The target is the Myb-like domain of Myb/SANT-like DNA-binding domain-containing protein 4 from Xenopus tropicalis: LKRKRKSNFSVQETQTLLKEIKKRRDIIFSKQLNTTINEMKRKAWEEIAECVNALGEGEQRTGTEVKRRYLDWR

The starting binder is an antibody Fv, comprising heavy and light variable domains: VH: QVQLVQSGAEVKKPGSSVKVSCKASGGSFSIFGIHWVRQAPGQGLEWIGRILVNIDLTNYNQKFKGRATITADKSTSTAYMELSSLRSEDTAVYYCARMIARPRSFNAYWGQGTLVTVSS VL: QIQLTQSPSSLSASVGDRVTITCSASSSVKNFYWYQQKPGKAPKAWIYYASNLQSGVPSRFSGSGSGTDYTLTISSLQPEDFATYYCQQDHQGLVTFGGGTKVEIK

This is the structural model for those sequences.
């Protein structure tokens, strides 16, 4: 049994993703390794996903999914 | 614990404008996004527009383009909807709503509504 | 802009009846919702993504559909279910509501 892959990000979704990552760069790119920072990063990705999802362009995504999409682009 | 509190009822004359406020409190680090929906007496729900404050994006129902203006003030967590050139048909309860969509959940938080009456 | 046509606009039913409300979209939609509204109150989210019940919604409610055709069903109507139900979709930042279905006691 295979699950259907979500569609690619639209231009607006991509632009929003990158803009919201930039606003949170101190958390997203922190080099600290502790549970508090890891939780802050998780919540930051959730917030970024909420911003992308609010556009109403299509499928709703998790913080993990938007993070993976960003990492795939690099 | 997202709460939306709207400004009080208003009585307006045709041709004037009204500005309804919607103060948001509670919630997480999520975006500040507000929808505006109205409901005329005995009628259905009608979407006016929305604002995504984090990216300064507004979208409007074409029916209200040119008459509705949605803005927000981040420092007070307050959204505003201004409707100009009022007519009797604009008499309605105006709601603000925050809609938060996630893959496995959805939350809609509504203000208490603001009655706007347009009469001569 | 996508139009949502709800049917029927009103219905009269008895406690215990099975009730079905339909909503047809003018083109295919992906994000589809149902709301319940009682007089004098703001709408409440009821069903999200066509088929998922909001927390606290009784299991006698169900939703189904995809693409253009969607259905809300109440398997055994209860007194507290008398309300107006609205469908809603969003598409590319634009939201549309159906005209509503008023469910009344017979």
């Amino acid at each position: 049994l295979k699950r259907k892959r979500k569609s690619n990000f639209s231009v607006q979704e991509t632009q929003t993703l990158l803009k919201e990552i930039k606003k949170r760069r101190d958390i997203i790119f922190s080099k600290q390794l502790n549970t508090t920072i890891n939780e802050m990063k998780r919540k930051a990705w959730e917030e970024i996903a909420e911003c992308v999802n609010a556009l109403g362009e299509g499928e709703q995504r998790t913080g993990t999914e938007v993070k993976r999409r960003y990492l795939d682009w690099r | 614990q997202v709460q939306l509190v709207q400004s009080g009822a208003e009585v307006k004359k045709p041709g004037s404008s009204v500005k309804v406020s919607c103060k948001a409190s509670g919630g997480s680090f999520s975006i500040f996004g507000i929808h505006w929906v109205r409901q005329a007496p005995g009628q259905g729900l009608e979407w006016i527009g929305r604002i995504l404050v984090n990216i300064d994006l507004t979208n409007y129902n074409q029916k209200f383009k040119g008459r509705a203006t949605i803005t927000a003030d981040k420092s007070t967590s307050t959204a505003y909807m201004e409707l100009s050139s009022l007519r009797s048909e604009d008499t309605a309860v105006y709601y603000c709503a925050r809609m938060i969509a996630r893959p496995r959940s959805f939350n809609a938080y509504w203000g208490q509504g603001t009655l706007v009456t347009v009469s001569s | 802009q996508i139009q949502l046509t709800q049917s029927p606009s009103s219905l009269s039913a008895s406690v215990g009846d099975r009730v079905t409300i339909t909503c047809s979209a003018s083109s295919s939609v992906k994000n589809f919702y149902w709301y319940q509204q009682k007089p004098g109150k703001a709408p409440k989210a009821w069903i999200y993504y066509a088929s998922n019940l909001q927390s606290g919604v009784p299991s006698r409610f169900s939703g189904s559909g995809s693409g253009t055709d969607y259905t809300l069903t109440i398997s055994s109507l209860q007194p507290e279910d008398f309300a107006t139900y609205y469908c809603q979709q969003d598409h590319q930042g634009l939201v549309t509501f159906g005209g509503g279905t008023k469910v009344e006691i017979k």

Numbering is sequential along each chain. Binder residues are marked heavy or light, and unmarked residues belong to the target. All structures and outcomes come from computation rather than experiment.

The site comprises a helical surface and the adjoining loop from G56 to T62. Heavy I31 and heavy L52 cover a nonpolar patch formed by C51, A54 and L55. Nearby, heavy N54 meets E20 and K23, and heavy R102 forms a salt bridge with E50. Heavy CDR-H3 and the light chain share the loop. Each round ranks a variant against its parent, the best design up to that point.

Bearing heavy R50L and light K30Y/H91N, the first variant is predicted to bind far less strongly. In the parent, heavy R50 hydrogen-bonds to the backbone of A54 and L55, whereas light H91 only grazes G56 and light K30 makes no lasting contact. Leucine cannot donate those bonds, a plausible cause, although the variant cannot be placed reliably and the changes are not separated.

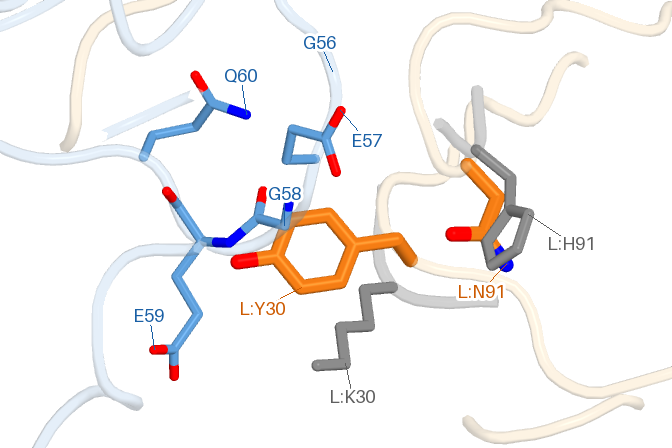
Light K30Y/H91N is overlaid on the parent's pose near G56 to Q60, with old side chains gray, new ones orange and target residues blue. The close-ups each come from a single predicted structure, whose polar contacts are dashed; the text follows the consensus of the predictions, so the two can differ.

In round two, heavy I31Y/P103Q is likely very detrimental to binding. Heavy I31 originally rests on C51, and heavy P103 on Q60, R61 and T62. The new arrangement is uncertain, but a bulky ring might crowd the helix, and removing proline might loosen CDR-H3.

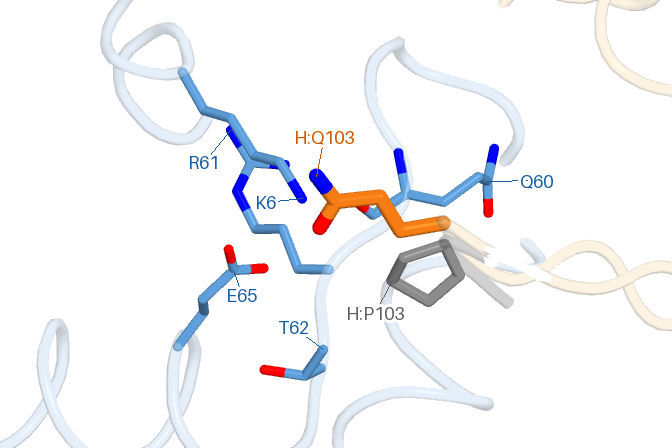
Heavy P103Q is overlaid on the parent's pose beside Q60, R61 and T62.

The complex formed with heavy A101T/P103H is likely much looser than the parent's. Both replaced residues are compact and lie against Q60. Larger, more polar side chains may fit poorly there, though no dependable structure shows which matters.

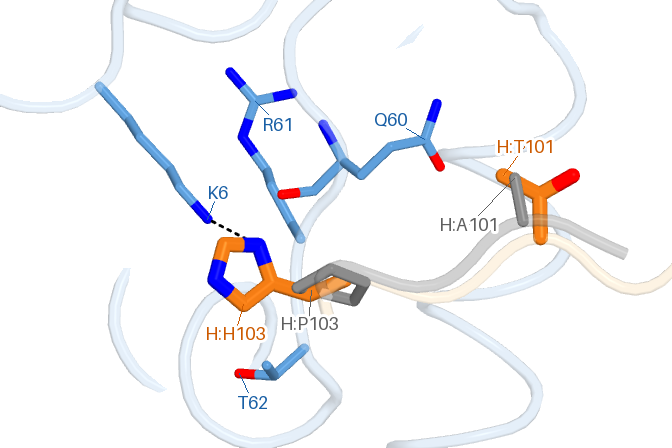
Heavy A101T/P103H is shown with K6, Q60, R61 and T62.

Heavy N54E with light H91L leaves the predicted hold on the target looser. Heavy N54 hydrogen-bonds to E20, so glutamate would bring like charges together. This repulsion is only an inference, since the variant's placement is unresolved and the light change, beside G56, may contribute.

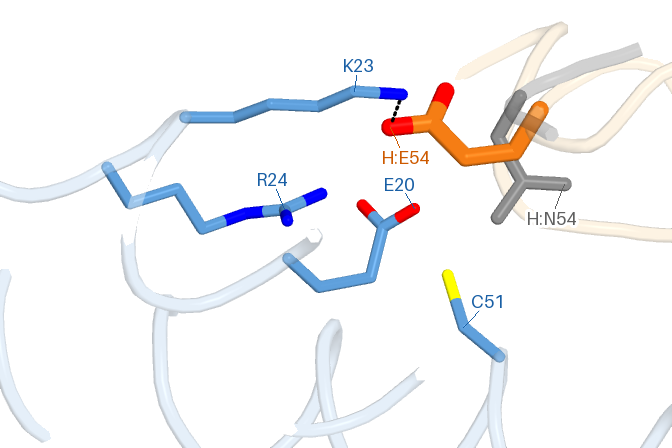
Heavy N54E is shown with E20, K23, R24 and C51.

With heavy N54Y/I100N and light N31T, predicted affinity falls sharply. These changes replace the asparagines that hydrogen-bond to E20 and the G58 backbone, along with an isoleucine that skims E50. Without a trustworthy model of the complex, the loss cannot be assigned to any one of them.

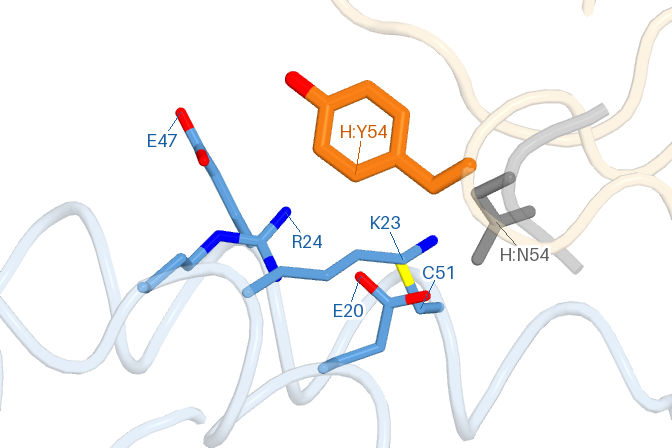
Heavy N54Y is shown among E20, K23, E47 and C51.

Bearing heavy P103A and light Y49W, the binder is expected to bind less strongly. Both original rings lean on Q60, so shrinking one side chain and enlarging the other could disturb their joint fit, although the resulting geometry is uncertain. The starting design remains the parent.

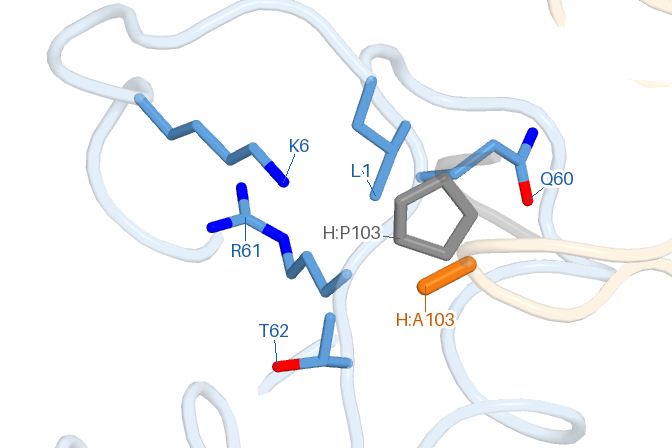
Heavy P103A is shown beside Q60, R61 and T62.

In round seven, heavy N54F is likely beneficial for binding. Phenylalanine gives up the hydrogen bond to E20, keeps the backbone bond to K23, and settles against T16 and C51. Elsewhere, heavy R98 gains a salt bridge with E50, while heavy R50 loses its bond to L55. Covering nonpolar surface appears to help repay the lost polar contacts. The earlier tyrosine variant may have suffered from its hydroxyl or from its accompanying changes. Heavy N54F is carried forward.

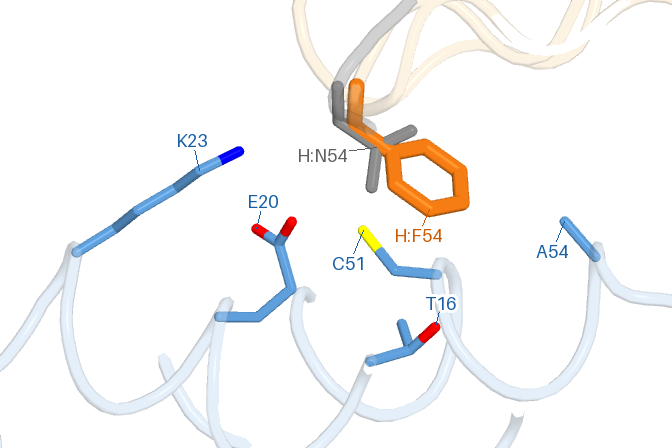
Heavy N54F is shown with T16, E20, K23 and C51.

The complex formed with heavy S28N/P103Q and light G93T is likely looser than that of the new parent. Heavy N28 gains a hydrogen bond to E47, and heavy Q103 bonds to E65 and the Q60 backbone, while light T93 merely brushes L55. Glutamine, however, retains the proline's packing only at T62. Exposed hydrogen bonds compete with water and may not compensate for a close, rigid fit.

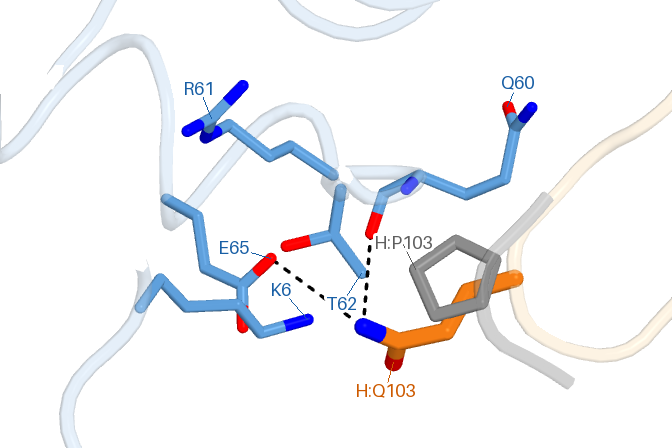
Heavy P103Q is shown with Q60, R61, T62 and E65.

Heavy A101Y with light Q92K leaves the modelled hold tighter. Where alanine touched only Q60, heavy Y101 also reaches A54, and its backbone hydrogen-bonds to N53. Light Y49 regains contact with Q60. Light K92 keeps the same backbone bond to G56, so the contacts point toward the tyrosine, though this round does not isolate it. Both changes enter the parent.

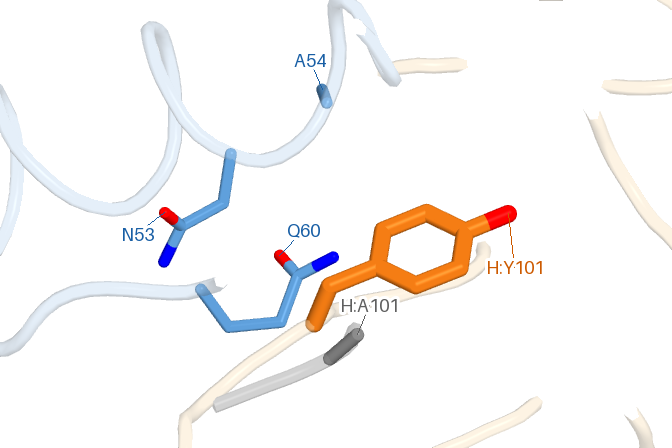
Heavy A101Y is shown with N53, A54 and Q60.

With heavy F32S/P103A/A108S, predicted affinity stays about where it was. Heavy positions 32 and 108 make no persistent contact before or after. Heavy A103 still lies against R61 and T62 but leaves Q60, heavy Y101 adds packing on N53, and the salt bridge from heavy R98 to E50 disappears. A small residue thus seems tolerable at heavy 103 in this setting, but the parent is retained.

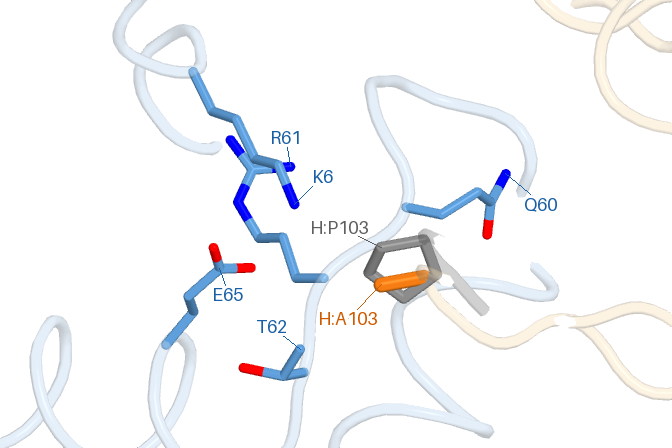
Heavy P103A is shown with Q60, R61, T62 and E65.

Bearing heavy Y101T alone, the binder is predicted to bind less strongly. Threonine preserves the backbone bond to N53 and the packing on Q60, and even adds a hydrogen bond to Q60. Yet it does not reach A54, and heavy F54 loses contact with A54 too. The tyrosine's value therefore probably lies in covering this nonpolar spot.

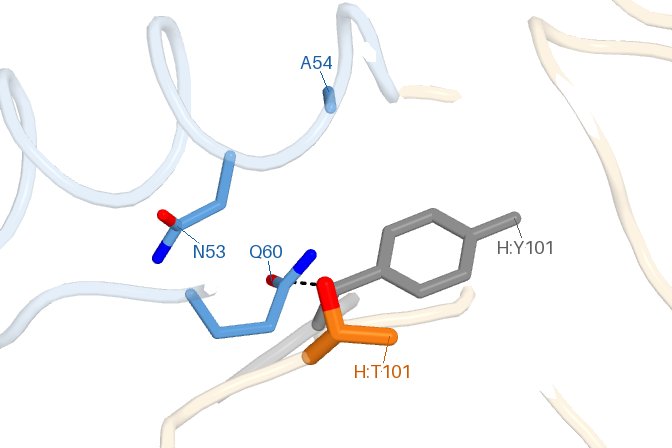
Heavy Y101T is shown with N53, A54 and Q60.

In round twelve, heavy P103I is likely very detrimental relative to the parent. The proline's fit against Q60, R61 and T62 gives way to a complex that cannot be modelled with confidence. Because the change stands alone, it suggests that hydrophobicity is insufficient here: branched isoleucine may be too bulky, and it lacks proline's backbone constraint.

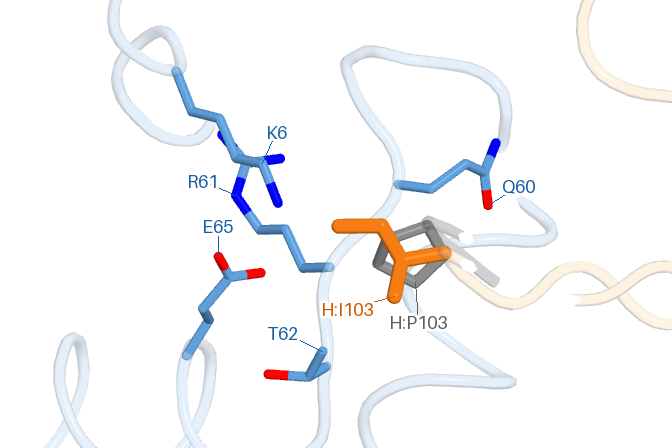
Heavy P103I is shown beside Q60, R61 and T62.

The complex formed with heavy G33A/F54N/R102Y is likely tighter than the parent's. Heavy R102, by now only skimming E50, N53 and Q60, becomes a tyrosine that lies against E50 and hydrogen-bonds to the E46 backbone. Heavy A33 just reaches A54. Heavy N54 recovers its bond to E20 and keeps contact with C51, while giving up T16 and A54. Since phenylalanine was preferred in isolation, the other changes plausibly supply the gain, but their shares are unknown. All three are carried forward.

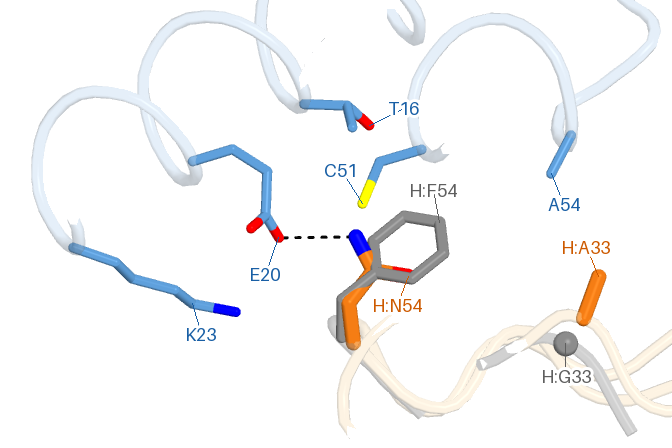
Heavy G33A/F54N is shown with T16, E20, K23, C51 and A54.

Heavy S28D/I55E/R98S leaves the expected hold far looser. It removes the salt bridge to E50 and introduces acids at positions that lay near E47 and near Q12, T16 and L55. No reliable structure emerges, but a more negative binder plausibly suits these glutamate-rich helices poorly. The bridge alone may not explain the result, since round ten loses it without evident cost.

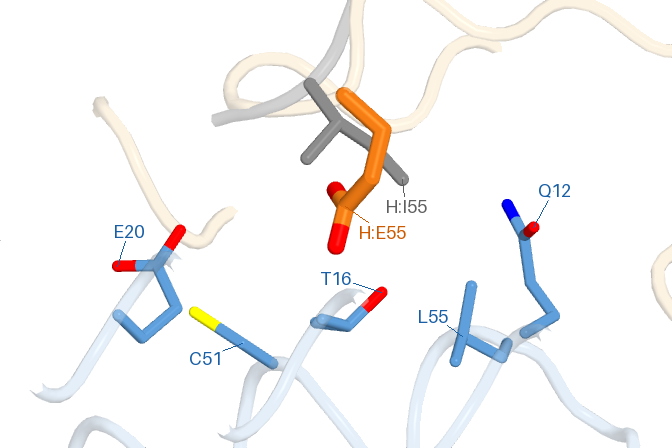
Heavy I55E is overlaid on the parent's pose near Q12, T16, E20 and L55.

With heavy R50Y and light G93N, computed affinity falls steeply. The parent's arginine hydrogen-bonds to the A54 backbone, and its glycine lies just against L55. Tyrosine may fail to reproduce that bond, and asparagine may crowd the end of the helix, although the variant's position is too uncertain to tell.

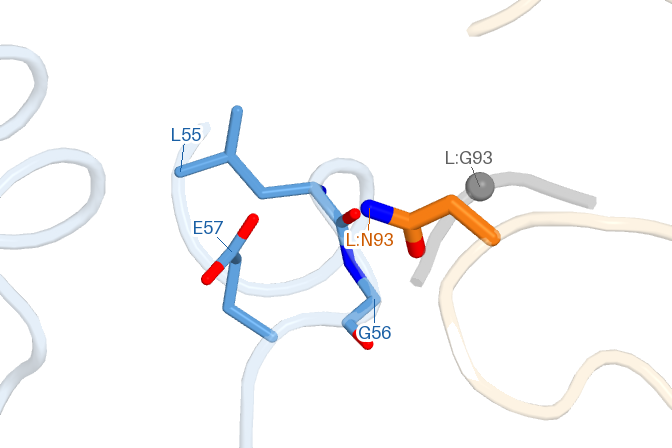
Light G93N is overlaid on the parent's pose beside L55, G56 and E57.

The highest-ranked design is that of round thirteen, which differs from the start by heavy G33A/A101Y/R102Y and light Q92K. Its interface is modelled with confidence, and it is predicted to bind far more strongly than the start: VH: QVQLVQSGAEVKKPGSSVKVSCKASGGSFSIFAIHWVRQAPGQGLEWIGRILVNIDLTNYNQKFKGRATITADKSTSTAYMELSSLRSEDTAVYYCARMIYYPRSFNAYWGQGTLVTVSS VL: QIQLTQSPSSLSASVGDRVTITCSASSSVKNFYWYQQKPGKAPKAWIYYASNLQSGVPSRFSGSGSGTDYTLTISSLQPEDFATYYCQQDHKGLVTFGGGTKVEIK

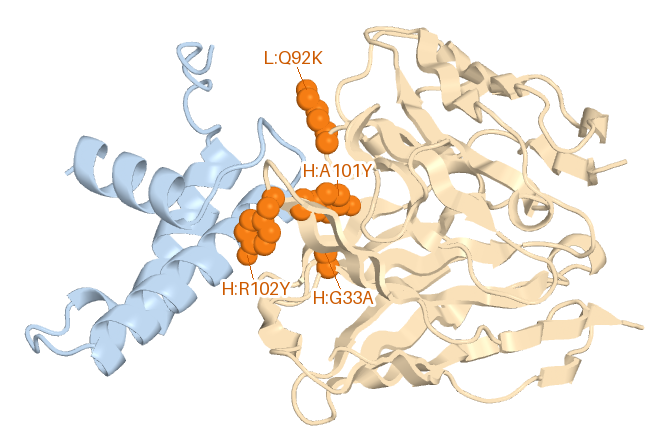
The final complex shows the target in pale blue and the binder in pale orange, with side chains that differ from the start as orange spheres.

Taken together, the predictions favor a binder that covers the surface from E50 to L55 and hydrogen-bonds to the surrounding backbone. Heavy I31, heavy L52 and heavy I100 supply aliphatic packing. Tyrosine is favored at heavy 101, over A54, and less certainly at heavy 102, against E50. Heavy 54 accepts either phenylalanine for packing or asparagine for bonding to E20. The target loop is best matched by proline at heavy 103, with light 92 contributing through its backbone. Arginines at heavy 50 and heavy 98 and glycine at light 93 appear worth keeping, although they are replaced only alongside other changes. The predictions disfavor larger residues at heavy 103, added acids facing the helices, and trading close packing for extra hydrogen bonds at heavy 101 or heavy 103.